Fitting an antibody to a Nonomuraea excisionase family protein

This site mixes oily and charged chemistry. Leucines and isoleucines sit close to arginines and acidic side chains, so a binder has to cover hydrophobic surface without leaving buried charges unpartnered. The target is an excisionase family DNA binding protein from Nonomuraea, possibly just one domain of it, and the binder is an antibody Fv. All structures and binding effects here are computed, not measured in a laboratory.

Target sequence: MTAPALIHSRRLYRVCEAMRLLSLSRSVIYELIRSGRLRSVTQGRTRLIPASAIDDYIALLEREAS

Starting design: VH: QVQLQESGPGLVKPSETLSLTCTVSGGSVNSGYHPWGWIRQPPGKGLEWIGSILKKVLTNYNPSLKSRVTISVDTSKNQFSLKMNSMTAADTAVYYCARLELLPTSDDEITDPVTFAYWGQGTLVTVSS VL: QSALTQPPSVSGAPGQRVAISCTGSSANIGADDDVHWYQQLPRTAPKLLIYGNNKRLSGVPDRFSGSQSGTSASLVITGLQPEDEADYFCQSFDDSLGAWVFGTGTKVTVL

Predicted starting complex, target first:
């Protein structure tokens, strides 16, 4: 059996997927979205998190930790 | 295939710090977006998520353990590690490292499930004087 | 933080049906967080059986099935076999804590 990989196999994540991947509470991820620290886009009525937004958020955390 | 192997001491004295390492093979600890986690199981009891780390910097910890846990990555050795301070007898457990996976489904419905699909064999840590 | 509640044990004769409940809250199972099920044989790591409430991992016999409704989930084993004797754990994500939570575990005994 070949295990699936999570190496940005998706370009867009649903908010709930991002919450589980990043282990963020609902209040925290929506605060990150509201503040602009985590970018999102809307497709119809669905809010999505681009893979690049996760990359940028991690880069932001790296800068703040230095 | 990705494989995980825990290593570290099997015996820790009360009040000391536990230090465990998980060696990753068949993949890179810092490539992709795979959170790496630690999970423990006291003898005869259930499983408890300790925390996880993504890309060396994004750490998240179980709120009940957060004050004494640190998870870190060493990319040069392809490892990630757990440090847990102030060990007590209640911390005696089998400690597992694991990789969190987004598991694509065939039916692209609302979401793809996310759970721990790859686990190490586990290492028993006993806290005893 | 609260664990998901499971009965401590269930038992059945070979060929029978057993069901294992997993009860959570509105912050986890009731918030549409998927339920996953693990089988743990003695002295081994947990093995994923069911993910996404009801999807069997490749190689898992179809006598294992999962379901979710409201704040609860269930793992059903039909045609119980001696090798099914193990501990079974459910797992979900808690939206309010931002934490993975596991069930208290159920020992299945084959009579």
């Amino acid at each position: 059996m070949t295990a699936p990989a999570l190496i940005h196999s998706r370009r867009l994540y649903r908010v709930c997927e991002a919450m589980r991947l990043l282990s963020l509470s609902r209040s925290v991820i929506y605060e990150l979205i509201r503040s602009g620290r985590l970018r999102s886009v809307t497709q119809g009525r669905t809010r999505l998190i681009p893979a690049s937004a996760i990359d940028d958020y991690i880069a932001l955390l790296e800068r703040e930790a230095s | 295939q990705v494989q995980l192997q825990e290593s570290g001491p099997g015996l820790v004295k009360p009040s000391e710090t536990l230090s465990l390492t998980c060696t990753v093979s068949g993949g890179s600890v810092n490539s992709g977006y795979h959170p790496w986690g630690w999970i423990r199981q006291p003898p005869g009891k259930g499983l408890e998520w300790i925390g996880s780390i993504l890309k060396k910097v994004l750490t998240n910890y179980n709120p009940s353990l957060k004050s004494r846990v640190t998870i870190s990555v060493d990319t040069s050795k392809n490892q990630f590690s757990l440090k847990m301070n102030s060990m007590t007898a209640a911390d005696t457990a089998v400690y597992y490292c694991a990789r969190l996976e987004l598991l694509p489904t065939s039916d692209d419905e609302i979401t793809d499930p996310v759970t721990f699909a790859y686990w190490g064999q586990g290492t028993l840590v006993t806290v005893s004087s | 933080q609260s664990a998901l509640t499971q009965p401590p044990s269930v038992s059945g004769a070979p060929g029978q049906r057993v069901a294992i409940s997993c009860t959570g809250s509105s912050a986890n199972i009731g918030a549409d967080d998927d339920v996953h099920w693990y089988q743990q044989l003695p002295r081994t790591a947990p093995k994923l059986l069911i993910y996404g409430n009801n999807k069997r991992l490749s190689g898992v016999p179809d006598r294992f099935s999962g379901s979710q409704s409201g704040t609860s989930a269930s793992l059903v084993i039909t045609g119980l076999q001696p090798e099914d004797e193990a501990d079974y754990f459910c797992q979900s994500f808690d939206d309010s804590l931002g934490a993975w939570v596991f069930g208290t575990g159920t020992k299945v005994t084959v009579l």

Numbering runs sequentially along each chain rather than following an antibody scheme. Each round is compared with the working design, the best one so far.

Round 1. Q: Quick sanity check on heavy-chain T to I at position 111: gain, loss, or wash? A: A large predicted loss. In CDR-H3, T111 rests against target R14, C16 and E17; with isoleucine, the model cannot place the antibody reliably. A small polar side chain may suit these charged neighbours better.

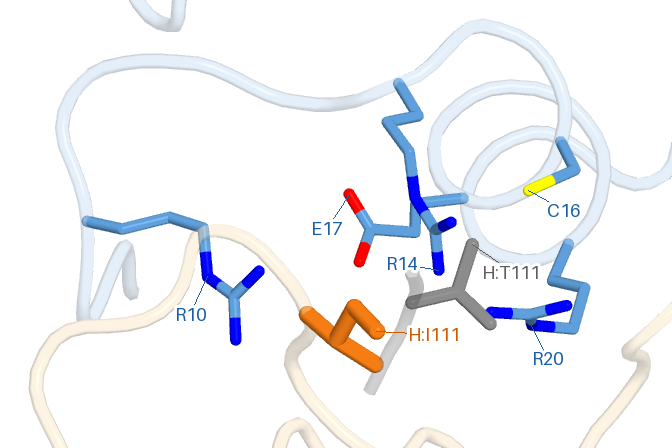
Heavy-chain T to I at position 111 near target R10, R14, C16, E17 and R20, with the old side chain gray, the new one orange and target residues blue. Only one of the repeated predictions is pictured each time, with dashes for its possible hydrogen bonds; the text follows the consensus of the predictions, so the two can differ.

Round 2. Q: Does light-chain D to S at position 33 make a tighter or a looser binder? A: Tighter, by prediction. This CDR-L1 residue trades its salt bridge with target R20 for a hydrogen bond, while light-chain D95 gains a salt bridge to the same arginine. Thinning out an acidic loop may let R20 pair up more comfortably. The mutation joins the working design.

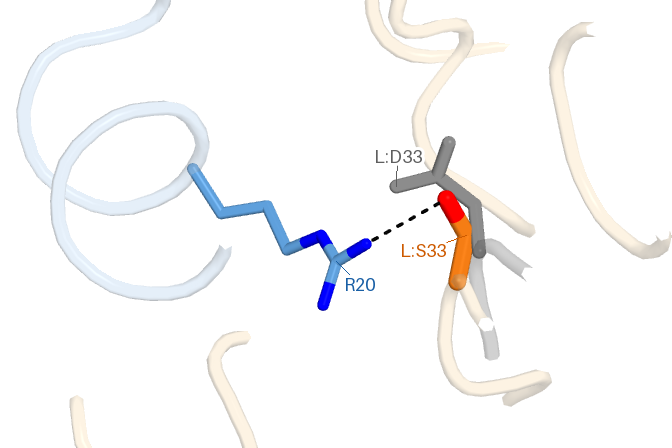
Light-chain D to S at position 33, beside target R20.

Round 3. Q: Does binding get worse or better with heavy-chain G to F at position 32 and N to I at position 60? A: Much worse, the model suggests. G32 in CDR-H1 only grazes target I7, while N60 in CDR-H2 hydrogen-bonds to the backbone of target L22 and touches S23. The variant finds no convincing binding mode. Either added bulk or the loss of the asparagine's amide could be responsible.

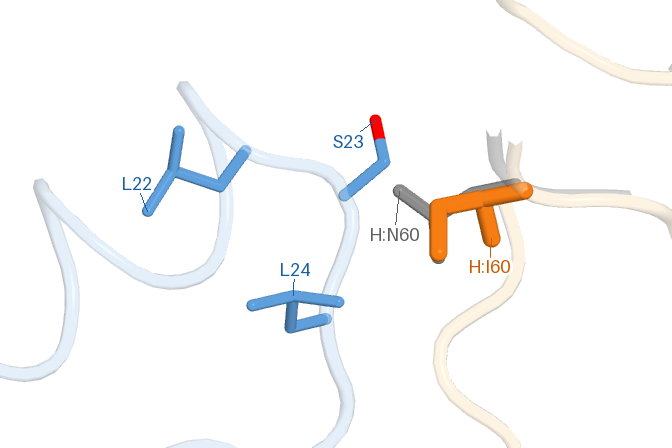
Heavy-chain N to I at position 60, with target L22, S23 and L24.

Round 4. Q: Would you expect heavy-chain V to P at position 57 and N to V at position 60 to destabilise the complex? A: Yes, it is predicted to be strongly destabilised. Proline keeps the CDR-H2 contacts with target L61 and E62. Valine at 60 still touches target S23 but cannot hydrogen-bond to the L22 backbone. Heavy-chain L58 also loses target L22, and heavy-chain Y33 loses target I58. Suspicion falls on replacing N60 again, though proline may distort the loop too.

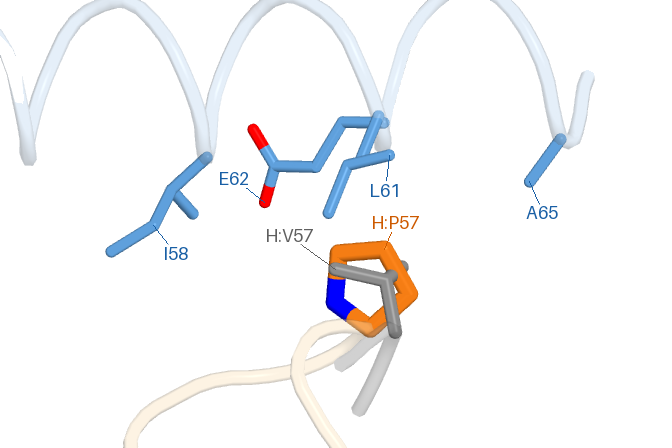
Heavy-chain V to P at position 57, with target I58, L61, E62 and A65.

Round 5. Q: Would light-chain F to L at position 93 tighten or loosen the grip? A: Loosen it sharply, in the prediction. F93 in CDR-L3 lies against target M19, R20 and S23, and with leucine the docking becomes uncertain. Leucine is still hydrophobic, so the broad, flat ring probably matters.

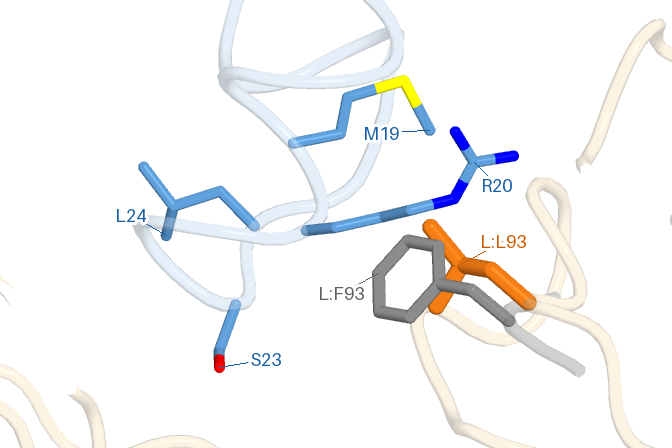
Light-chain F to L at position 93, with target M19, R20, S23 and L24.

Round 6. Q: Does binding rise after heavy-chain L to F at position 100? A: No, predicted binding falls. L100 in CDR-H3 brushes target R20 and L21, whereas phenylalanine holds no lasting contact. Heavy-chain L102, I110 and V114 lose their packing on target Y13, R14 and R20 respectively, although light-chain D32 gains polar contacts with those arginines. The larger ring may push CDR-H3 out of position.

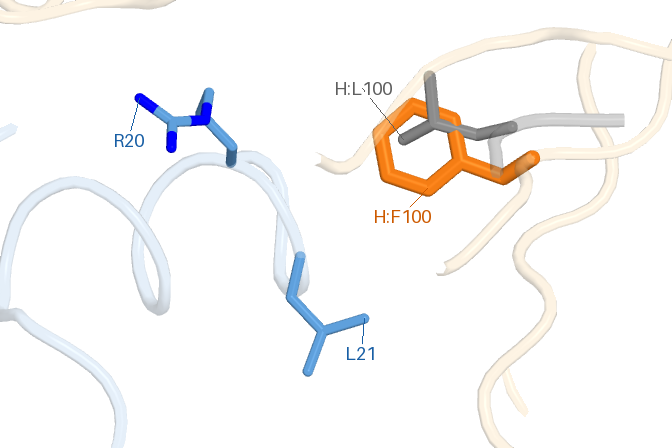
Heavy-chain L to F at position 100, near target R20 and L21.

Round 7. Q: Heavy-chain T to A at position 111 plus light-chain G to I at position 98: gain, loss, or wash? A: A large computed loss. Beforehand, T111 touches target E17, and G98 in CDR-L3 skims target S23, L24 and S25. Afterwards, no dependable arrangement emerges. Alanine removes a hydroxyl and isoleucine may crowd a close approach, but their effects cannot be separated.

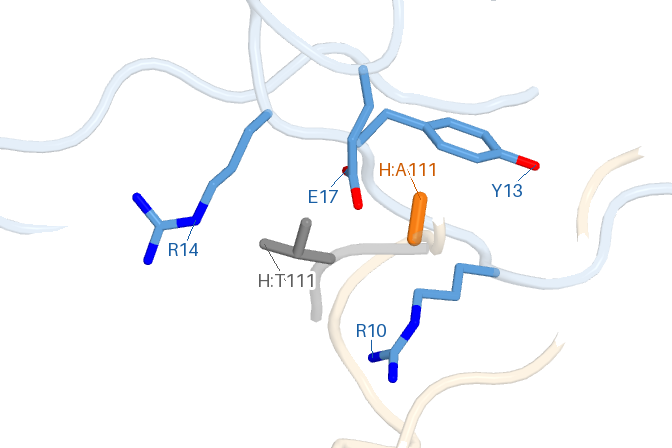
Heavy-chain T to A at position 111, laid onto the earlier design's pose, with target R10, Y13, R14 and E17.

Round 8. Q: With heavy-chain D to I at position 112, is the binder tighter or looser? A: Neither; predicted affinity roughly matches the working design. This CDR-H3 position gives up a salt bridge with target R10 but packs against R10 and E17, keeping its backbone hydrogen bond to E17. Light-chain D32 and D34 gain polar contacts with target R20, while light-chain S33 loses its own and heavy-chain Y33 loses its hydrogen bond to target D55. The trades seem to cancel, and D112 stays.

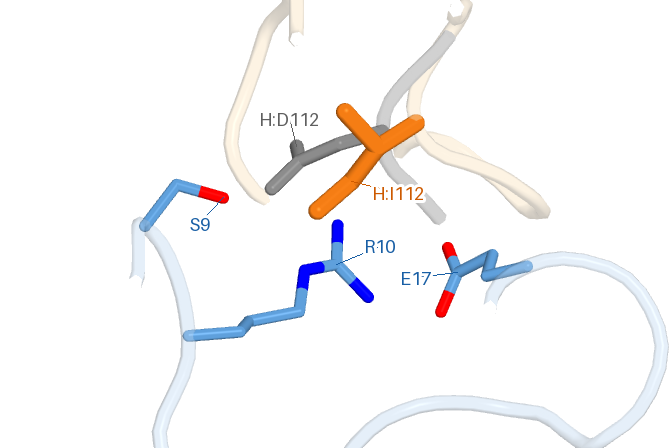
Heavy-chain D to I at position 112, with target S9, R10 and E17.

Round 9. Q: Is binding worse or better with heavy-chain L to D at position 100 and light-chain F to R at position 93? A: Far worse, according to the model. L100 sits near target R20 and L21, and F93 covers target M19, R20 and S23. With both replaced, the complex has no trustworthy pose. Burying either charge could be costly, and the new arginine may also repel target R20.

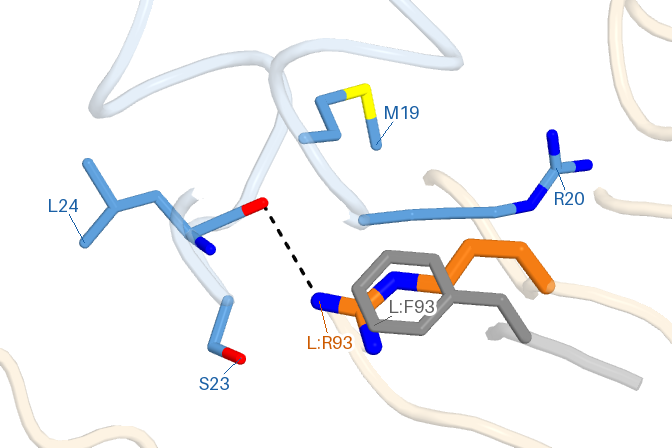
Light-chain F to R at position 93, with target M19, R20, S23 and L24.

Round 10. Q: Would you expect light-chain F to E at position 93 to destabilise the complex? A: Yes, severe destabilisation is predicted. Glutamate could in principle pair with target R20, yet no clear binding mode replaces the ring's packing on M19, R20 and S23. Complementary charge appears to be a poor substitute for aromatic surface here.

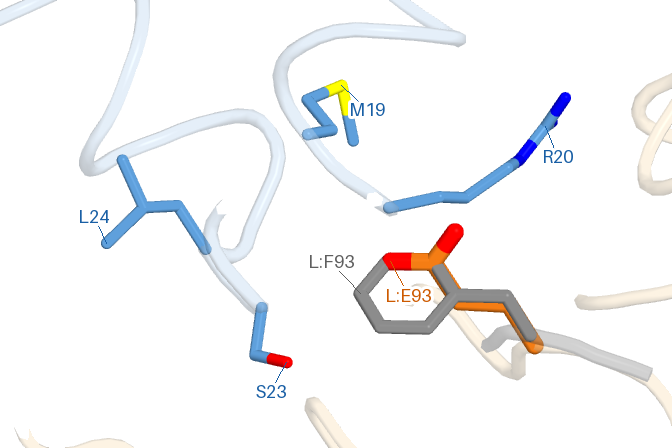
Light-chain F to E at position 93, laid onto the earlier design's pose, with target M19, R20, S23 and L24.

Round 11. Q: Would heavy-chain Y to H at position 33 tighten or loosen the grip? A: It is predicted to tighten it. In CDR-H1, tyrosine packs against target L6, H8, I54 and I58 and hydrogen-bonds to H8 and D55. Histidine sheds that packing, keeps the bond to target D55 and adds one to Y13. The smaller ring, with its two nitrogens, may fit better between these polar partners. It is carried forward.

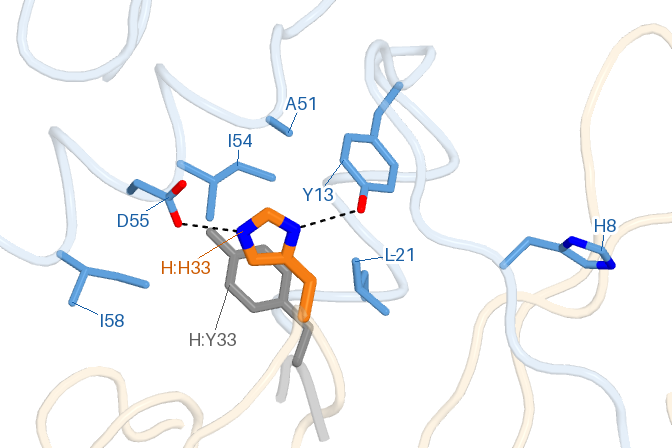
Heavy-chain Y to H at position 33, with target H8, Y13, L21, A51, I54, D55 and I58.

Round 12. Q: On this updated design, does binding rise after light-chain F to L at position 93? A: No, it falls steeply in the model. Removing the ring from target M19, R20 and S23 again leaves the antibody's placement unresolved. The heavy-chain histidine apparently cannot compensate.

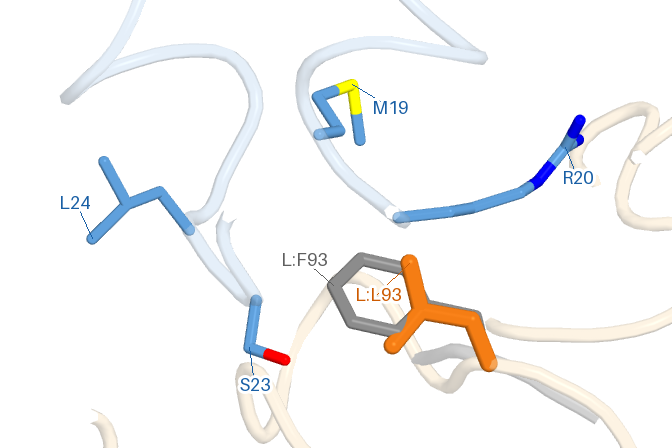
Light-chain F to L at position 93, beside target M19, R20, S23 and L24.

Round 13. Q: Quick check on heavy-chain E to P at position 109 with D to I at position 112: gain, loss, or wash? A: A predicted gain. Position 109 in CDR-H3 has no persistent target contact either way. Isoleucine at 112 forfeits the salt bridge with target R10, but removes a negative charge beside target E17, packs on Y13 and E17, and keeps the backbone hydrogen bond. Heavy-chain H33 gains target L21 and light-chain D32 gains target C16 and R20, while heavy-chain I110 leaves target R14 and T111 leaves C16. Isoleucine alone was neutral earlier, so loop stiffening by proline or the newer H33 background may contribute. Both mutations are kept.

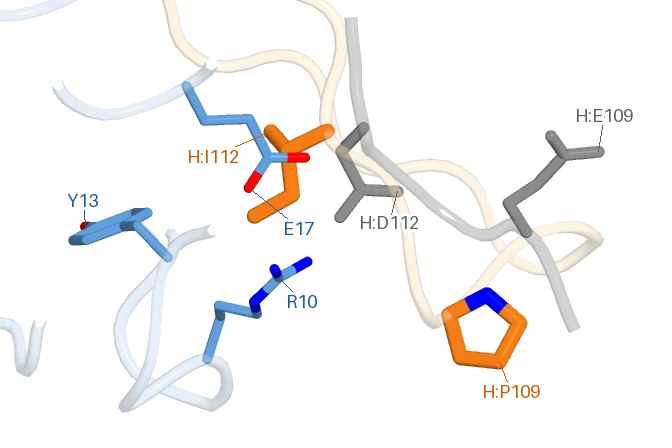
Heavy-chain D to I at position 112 and E to P at position 109, with target R10, Y13 and E17.

Round 14. Q: Do heavy-chain T to I at position 111 and P to V at position 113 give a tighter or a looser binder? A: Much looser, as modelled. Threonine's packing on target R14 fades to glancing contact with R11, R14 and E17. Position 113 holds no stable target contact as either residue. Heavy-chain H33 comes away from target L21, A51 and I54, suggesting that changes in CDR-H3 spread across the interface.

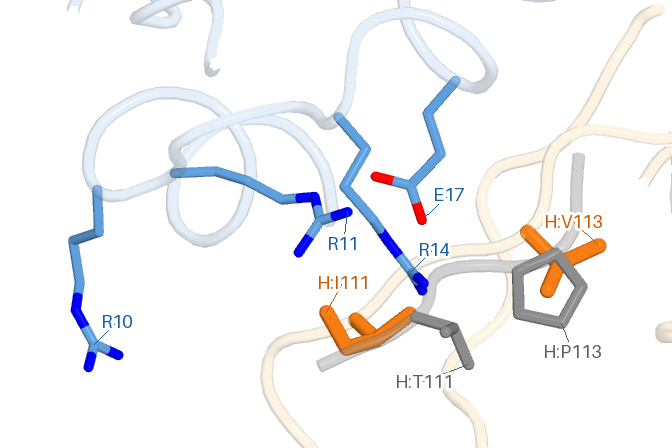
Heavy-chain T to I at position 111 and P to V at position 113, with target R10, R11, R14 and E17.

Round 15. Q: Does binding get worse or better with heavy-chain T to I at position 111 and light-chain S to K at position 96? A: Worse, the prediction says. Position 111 still meets target R14, and position 96 in CDR-L3 still only grazes target S25. The losses lie nearby: heavy-chain I112 leaves target Y13 and E17, and light-chain D34 stops packing on target R20. Neither mutation is isolated here.

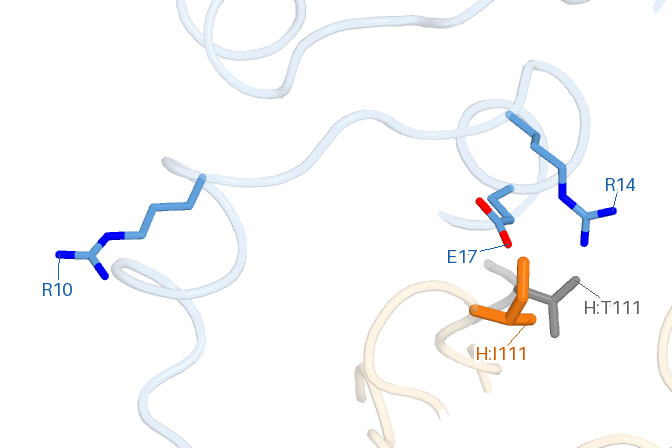
Heavy-chain T to I at position 111, with target R10, R14 and E17.

Round 16. Q: Would you expect heavy-chain H to R at position 34 and P to V at position 113 to destabilise the complex? A: Yes, the computed complex is less stable. Arginine in CDR-H1 just reaches target H8, where histidine had no regular contact, and position 113 stays off the target. Heavy-chain S52 gains a hydrogen bond to target S23, but heavy-chain H33 loses target L21, heavy-chain T111 loses target R14, and light-chain D32 loses target C16. Either mutation could be altering loop shape.

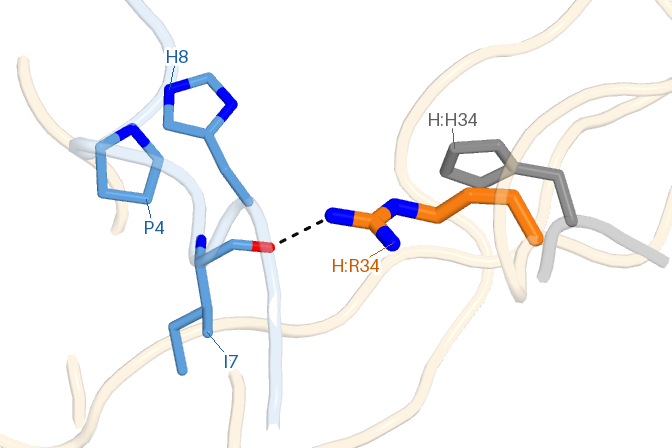
Heavy-chain H to R at position 34, with target P4, I7 and H8.

Round 17. Q: Would heavy-chain P to S at position 35 and T to I at position 111 tighten or loosen the grip? A: Neither, by prediction. Serine in CDR-H1 swaps proline's packing on target L21 for a hydrogen bond to its backbone, while position 111 stays on target R14. New polar links join heavy-chain K55 to target E62, light-chain A31 to target R20, and light-chain W100 to target S23. These may balance heavy-chain H33 losing target L21, A51 and I54. The working design is unchanged.

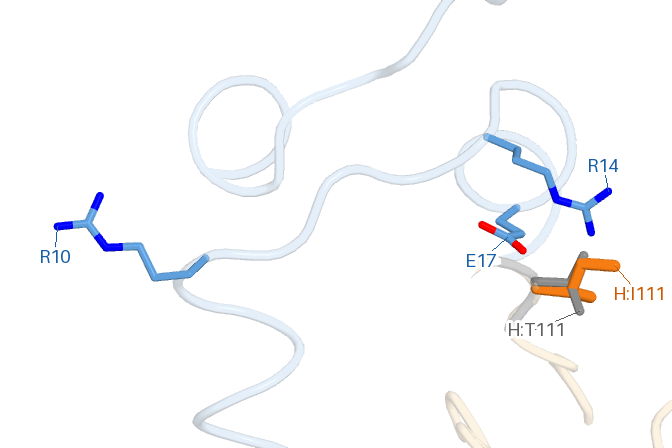
Heavy-chain T to I at position 111, near target R10, R14 and E17.

Round 18. Q: Does binding rise after heavy-chain T to I at position 111 on its own? A: No, predicted binding drops sharply. Isoleucine still touches target R14, but heavy-chain I112 loses target Y13 and E17, and light-chain D32 loses target C16. Threonine may help position its neighbours. By comparison, the serine in round 17 seems to offset this cost, as may the lysine in round 15, in part.

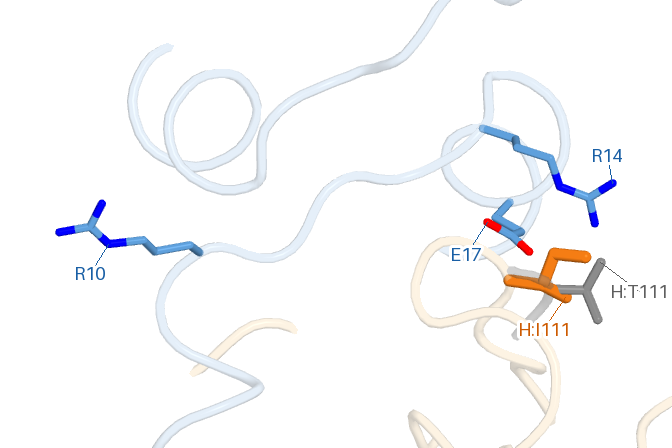
Heavy-chain T to I at position 111, beside target R10, R14 and E17.

The best design overall comes from round 13. It carries light-chain D to S at position 33, and heavy-chain Y to H at position 33, E to P at position 109 and D to I at position 112. Its interface is modelled with confidence, and it is predicted to bind far better than the start.

Final design: VH: QVQLQESGPGLVKPSETLSLTCTVSGGSVNSGHHPWGWIRQPPGKGLEWIGSILKKVLTNYNPSLKSRVTISVDTSKNQFSLKMNSMTAADTAVYYCARLELLPTSDDPITIPVTFAYWGQGTLVTVSS VL: QSALTQPPSVSGAPGQRVAISCTGSSANIGADSDVHWYQQLPRTAPKLLIYGNNKRLSGVPDRFSGSQSGTSASLVITGLQPEDEADYFCQSFDDSLGAWVFGTGTKVTVL

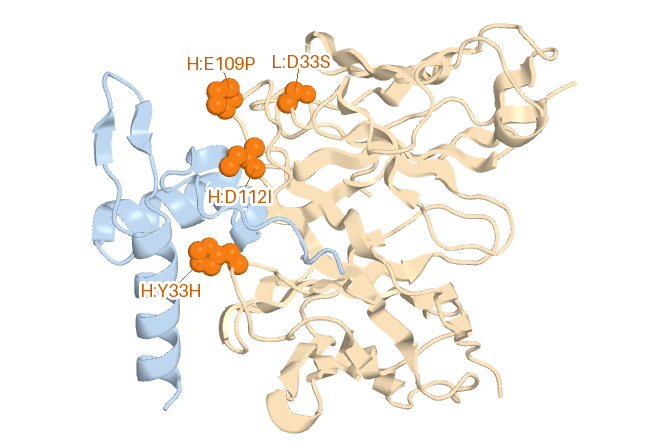
The whole final complex, with the target pale blue, the binder pale orange and side chains that differ from the start as orange spheres.

So what does this target want? Around target M19, R20 and S23, the predictions favor an aromatic ring at light-chain 93, where leucine and glutamate both fare badly. Target R20 is also held by light-chain D32, D34 and W100 and heavy-chain V114, with serine preferred over another acid at light-chain 33.

On the heavy chain, the predictions favor a compact, hydrogen-bonding histidine at 33, facing target D55, and leucine rather than phenylalanine at 100, beside target L21. They favor threonine at 111 by target R14, and isoleucine at 112 against target Y13 and E17 when accompanied by P109 and H33. Heavy-chain L54, V57 and L58 cover the hydrophobic patch of target L22, Y57, I58 and L61, while heavy-chain N60 bonds to the target L22 backbone.

The changes to avoid, on these predictions, are removing the ring at light-chain 93 and adding hydrophobic bulk at heavy-chain 100 or 111. Replacing heavy-chain N60 or P113 also looks risky, though those mutations appear only in combinations.